Biochemist: Which surface of the target does this binder cover? The target is holo-[acyl-carrier-protein] synthase from Chlamydiota: MSPILGLGIDIVEIDRIRKGIEEHGFRFTERLFTEEERAYCDAHVDPSPHYAGRFAAKEAIVKALGVGFGKEVSWQDIKILNDEKGKPHVYFSPAFLARLAAPSFLISISHEKNYVVATALWIDQEK

The starting design is a minibinder of 94 residues: SSPAVDAFLRDLDEALSGEFARRFAEAVRDGASAKDAFRAAISAMERIFYRQPAGENFRAVSSELLSREDLRRIVDGATAFVADFARRFDRLRQ

Structural biologist: It covers a largely hydrophobic face of β-strands and the adjoining loops. Binder helix 2 follows the target strand from G6 to I11, while helix 4 runs from target I4 and L121, across S108 and T119, to E112 and Y115. All structures and outcomes here are computed, and none has been measured experimentally.

Biochemist: With the starting design as the reference, what does L71Q in helix 4 do?

Structural biologist: It is predicted to leave stability about the same. The leucine lies against target I4, L121 and I123. Glutamine gives up I4 but hydrogen-bonds to the backbone of target S2, which may be an even trade.

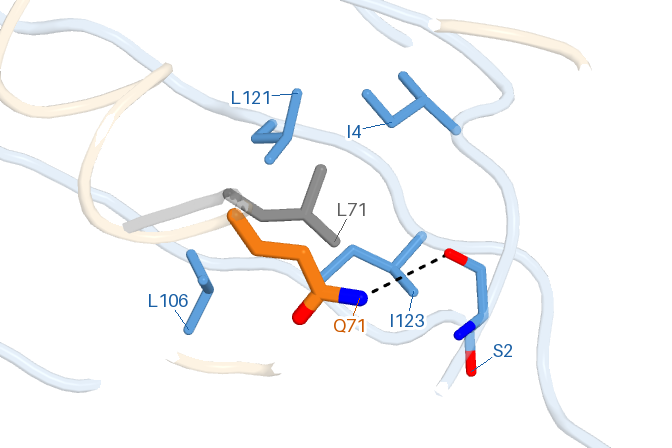
L71Q, with the old side chain gray, the new one orange, and target residues including S2, I4, L121 and I123 blue. Throughout, dashed lines are the polar contacts of just the one model drawn; the text counts only contacts that most of the models share.

Biochemist: And A21G+L71Q?

Structural biologist: Again, no real change is predicted. Binder position 21, in helix 1, has no lasting target contact as alanine or glycine, and Q71 makes the same trade. Binder L65 and L66 now touch target P3 and I4, without evident benefit.

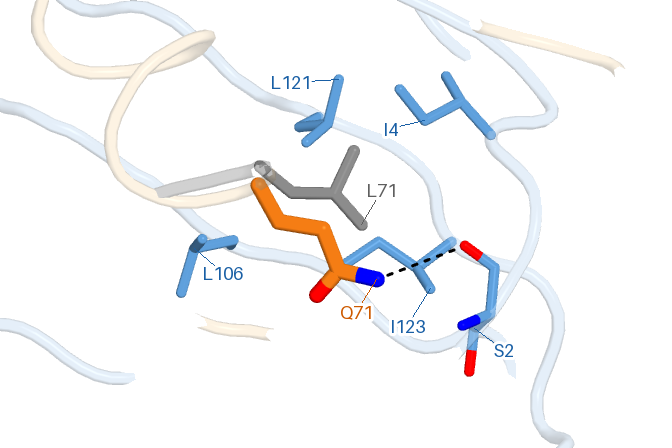
L71Q in the A21G+L71Q design, near target S2, I4, L121 and I123.

Biochemist: What about reversing a charge in helix 4 with R72E?

Structural biologist: The modelled complex is about as stable as before. Arginine hydrogen-bonds to the backbone of target I107 but sits near the like charge of target K87. Glutamate forms a salt bridge with that lysine and touches target L106, though losing the hydrogen bond may cancel the gain.

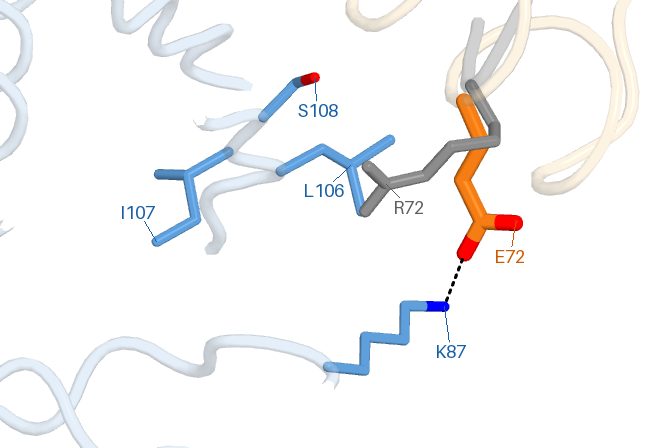
R72E beside target K87, L106 and I107.

Biochemist: How does A60V in helix 3 fare?

Structural biologist: It is predicted to be neutral. Neither side chain steadily reaches the target, so the extra bulk adds nothing to the interface.

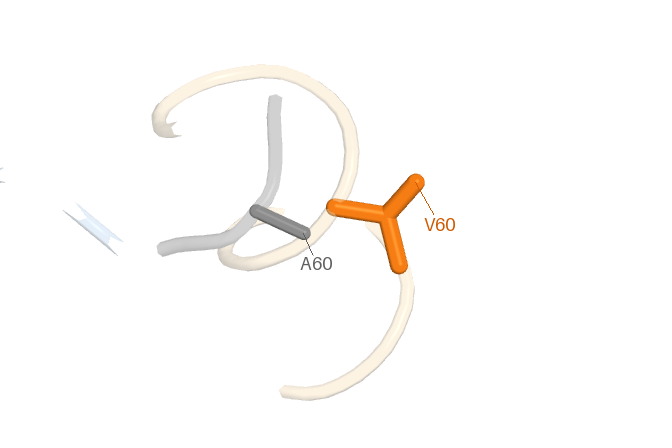
A60V, with no target residue near enough to draw.

Biochemist: And R39G+L71Q?

Structural biologist: Predicted stability hardly moves. Binder position 39, in helix 2, makes no steady contact either way, and Q71 again exchanges target I4 for S2. Binder K35 gains a salt bridge to target E13, and binder L65 meets target M1 and P3, but the starting design remains the reference.

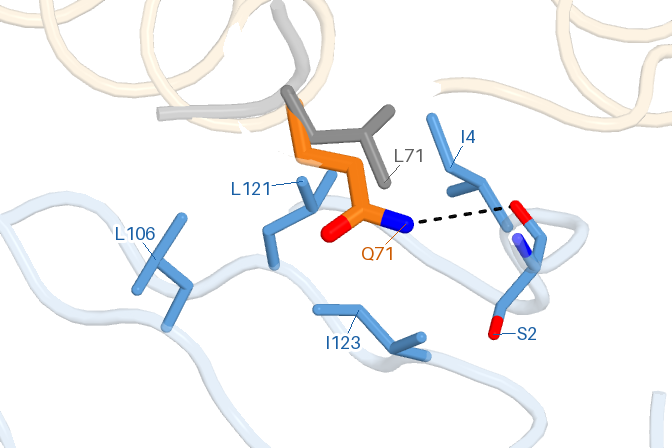
L71Q in the R39G+L71Q design, with target S2, I4, L121 and I123.

Biochemist: What happens with A60V+L71Q?

Structural biologist: The pair is predicted to destabilize the complex greatly, although each substitution alone is neutral. V60 still has no steady partner. Q71 keeps target L121 and I123 and hydrogen-bonds to S2, while binder L65 and L66 engage the target's first residues. These contacts don't explain the loss, but it warns against assuming that neutral substitutions combine harmlessly.

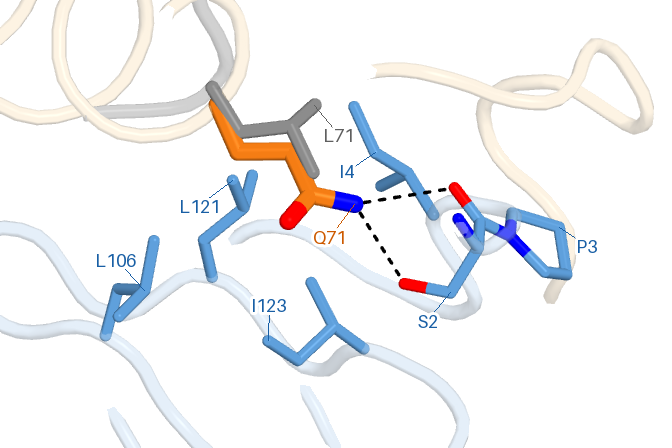
L71Q in the A60V+L71Q design, among target S2, P3, I4, L121 and I123.

Biochemist: And F38L+L71Q?

Structural biologist: That is predicted to destabilize the complex. In helix 2, F38 rests against target I11, whereas leucine touches target Y115 instead. Q71 makes its usual exchange. Giving up both target isoleucines, I11 and I4, may be too much, but the blame can't go to F38L alone.

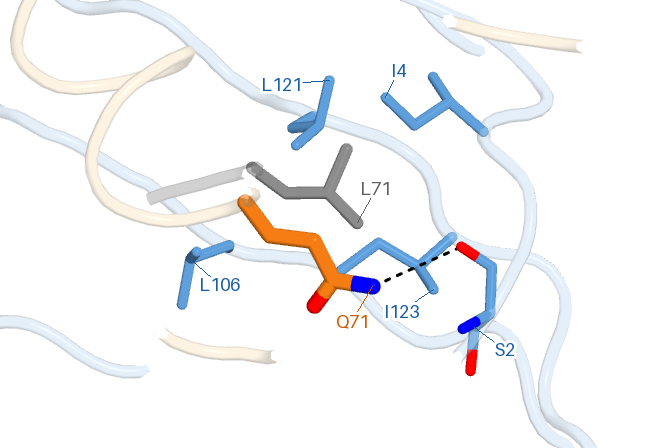
L71Q in the F38L+L71Q design, beside target S2, I4, L121 and I123.

Biochemist: What does V75Y do in helix 4?

Structural biologist: A large destabilization is predicted. Valine nestles among target L106, I107, S108, T119 and L121, in the middle of the covered face. With tyrosine, the binder can't be placed reliably, so its contacts are unknown. The ring is probably too big for a spot where helix and sheet lie so close.

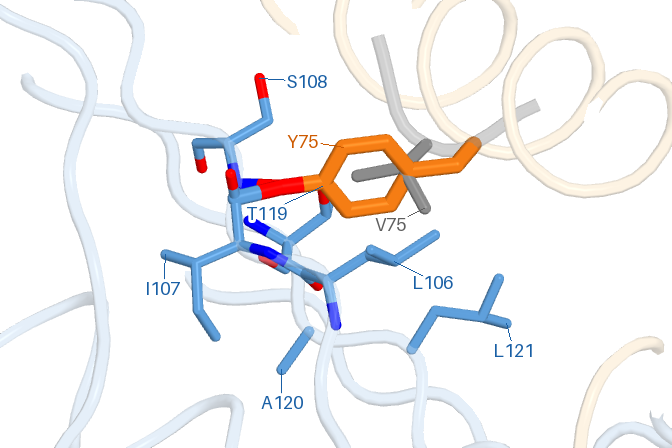
V75Y with target L106, I107, S108, T119 and L121.

Biochemist: How about L66A, in the loop before helix 4?

Structural biologist: It is predicted to destabilize the complex severely. The leucine only grazes target M1, alanine has no steady contact, and binder K35 even gains a salt bridge to target E13. Those changes don't account for the result. Perhaps the leucine supports the binder's own fold.

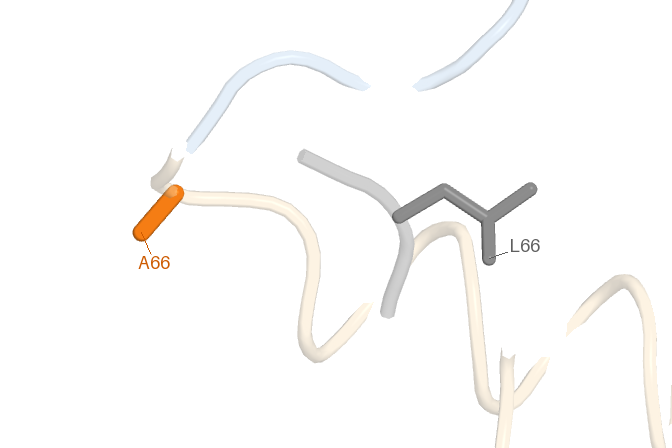
L66A, with the old binder overlaid on the new pose and no target residue close enough to show.

Biochemist: What about two aromatic substitutions, I42F+L71W?

Structural biologist: Together they are predicted to destabilize the complex sharply. In helix 2, I42 spans target I9 and I11, but phenylalanine keeps only I11. Tryptophan at binder position 71 retains target I4 and L121 and loses I123. Either ring may fit poorly despite being hydrophobic, and this design doesn't separate them.

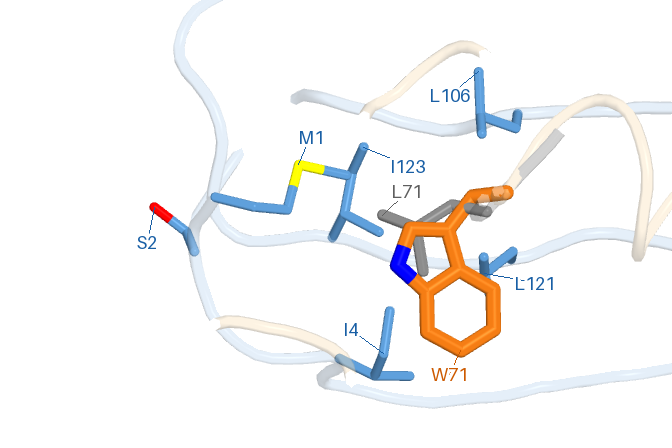
L71W near target I4, L106, L121 and I123.

Biochemist: And T79I, further along helix 4?

Structural biologist: The prediction is a strongly destabilized complex. Threonine hydrogen-bonds to target S108 and T119 while touching S110 and V117. Isoleucine reaches more of the sheet, including target I109 and A118, but forms neither bond. It likely covers the target's hydroxyl groups without offering them a partner.

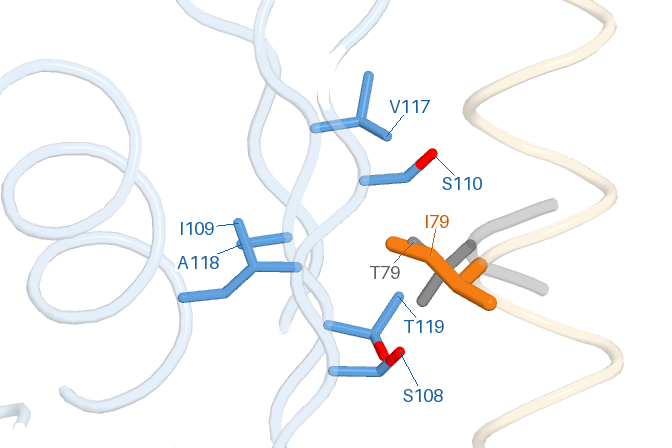
T79I over target S108, S110, V117 and T119.

Biochemist: What comes of E46M+F49M in helix 2?

Structural biologist: This design is predicted to destabilize the complex. E46 forms a salt bridge with target K63 and a hydrogen bond to the backbone of target I9, while methionine merely leans on I9. M49 loses the phenylalanine's contact with target L7, and binder A86 leaves target Y115. Both polar and hydrophobic losses could contribute.

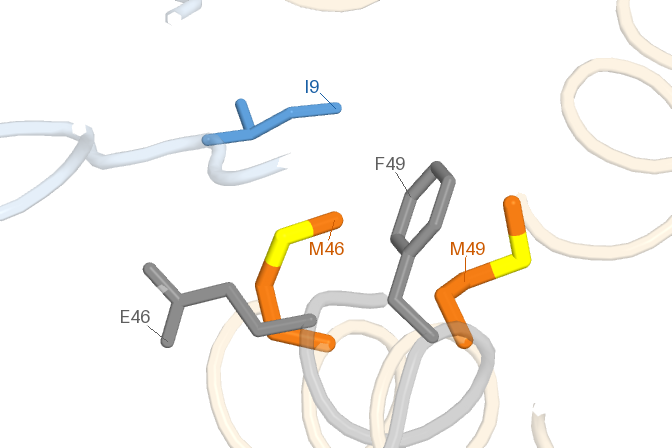
E46M+F49M near target I9, with the old binder overlaid on the new pose.

Biochemist: And F58Y+L71F?

Structural biologist: These are predicted to stabilize the complex, and the design becomes the reference. F71 keeps the leucine's contacts with target I4, L121 and I123 and adds P3 and L106. In helix 3, Y58 loses the contact F58 has with target I4. Elsewhere, binder R87 gains a backbone hydrogen bond with target Y115, and binder I42 leaves target I11. The phenyl ring at 71 plausibly covers its hydrophobic patch better, though neither substitution is tested alone.

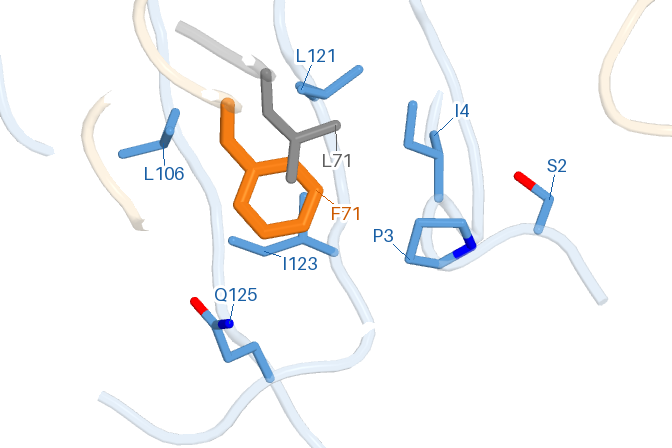
L71F among target P3, I4, L106, L121 and I123.

Biochemist: On that reference, what does L12Y+R72L do?

Structural biologist: It is expected to destabilize the complex, so neither substitution is kept. In helix 1, Y12 reaches target I4, where leucine has no steady contact. L72 lies against target K87 and L106 but loses the hydrogen bond to the I107 backbone. Unlike glutamate, it offers no salt bridge in return, which may matter, although Y12 could also be responsible. The bond between binder R87 and target Y115 disappears too.

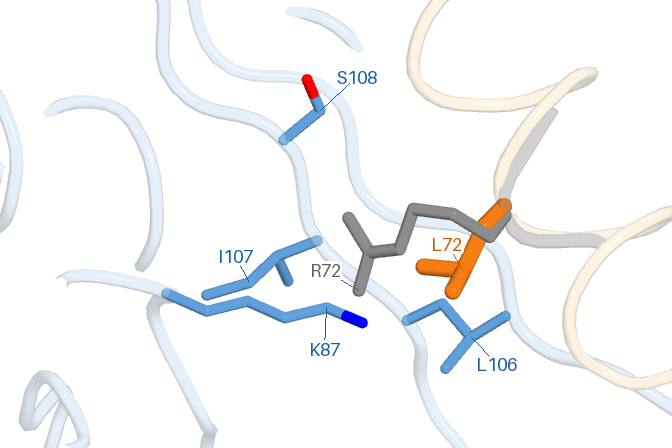
R72L beside target K87, L106 and I107.

Biochemist: What about F71Q?

Structural biologist: It is predicted to destabilize the complex greatly. Glutamine hydrogen-bonds to target S2 and keeps L121 and I123, but loses P3, I4 and L106. The binder shifts, and its F49 and I74 part from target I4 and L121, respectively. Glutamine can stand in for leucine in the starting design, but with Y58 present it apparently can't replace the ring's broader coverage.

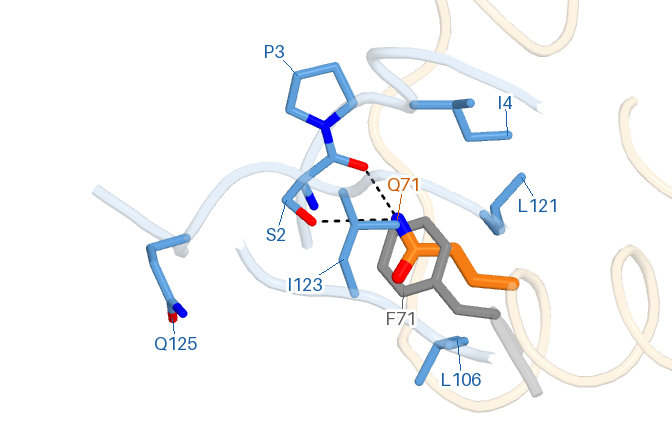
F71Q with target S2, P3, I4, L106, L121 and I123.

Biochemist: And P53F in helix 2?

Structural biologist: This substitution is predicted to stabilize the complex, and it joins the reference. Proline has no steady target contact, whereas phenylalanine reaches target I4. Binder F38 and I42 also pick up target I11, although binder F71 loses target I123. The gain may come from the new hydrophobic contact, from relieving the helix of a proline, or from both.

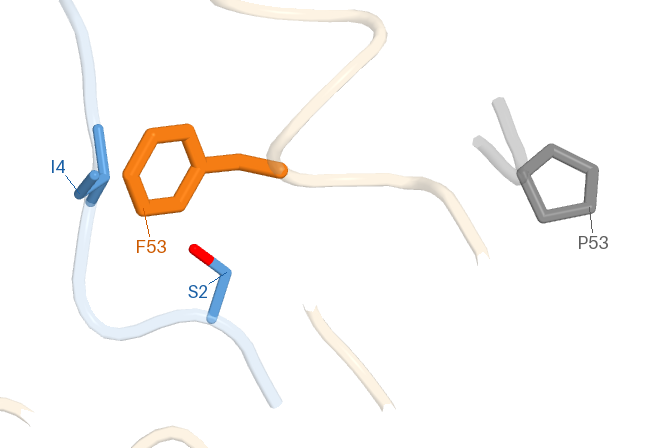
P53F near target S2 and I4, with the old binder overlaid on the new pose.

Biochemist: How does F38L+Q52E compare?

Structural biologist: Predicted stability is about the same, so the reference stays. L38 loses the ring's contact with target I11, and binder position 52, also in helix 2, has no steady partner either way. Binder Y50 loses its hydrogen bond to target L7, while binder F53 gains a backbone one with target S2. The ring at 38 seems dispensable in this setting.

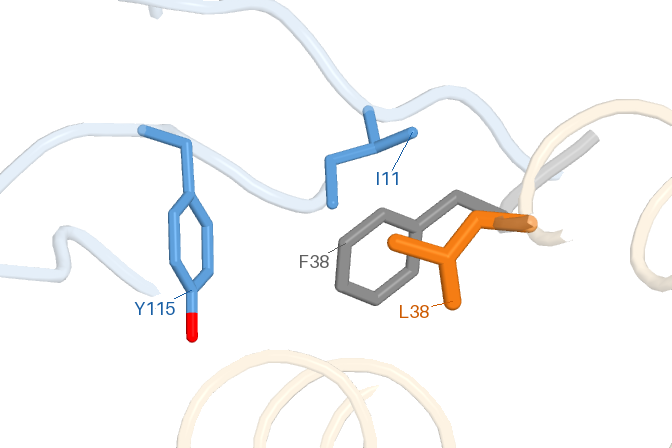
F38L beside target I11 and Y115.

Biochemist: Which design is best overall?

Structural biologist: The one carrying P53F+F58Y+L71F. It is predicted to form a more stable complex than the starting design, with a confidently modelled interface: SSPAVDAFLRDLDEALSGEFARRFAEAVRDGASAKDAFRAAISAMERIFYRQFAGENYRAVSSELLSREDFRRIVDGATAFVADFARRFDRLRQ

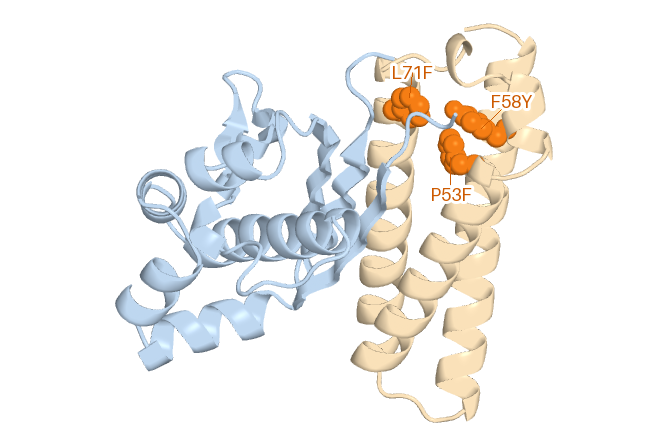
The whole complex, with the target pale blue, the binder pale orange and the side chains of P53F+F58Y+L71F as orange spheres.

Biochemist: So what does this target want from a binder?

Structural biologist: The predictions favor hydrophobic coverage around target P3, I4 and L121, supplied by phenylalanines at binder positions 53 and 71. Over the middle of the sheet, they favor compact binder side chains: valine at 75, and threonine at 79 to pair with target S108 and T119.

Along the target strand from L7 to I11, they favor keeping binder I42, E46 and F49, with the glutamate bonding to target K63 and the I9 backbone, though that evidence comes from paired substitutions. Binder position 72 seems to suit a side chain that makes a polar bond. Binder D76, R87 and D90 add modelled polar links to target S108, E112 and N114, but are never varied.

The predictions argue against a bulky ring at binder position 75, isoleucine at 79, trimming L66 to alanine, replacing F71 with glutamine, and the pair I42F+L71W. They also favor checking each combination afresh, since substitutions that are neutral apart can be costly together.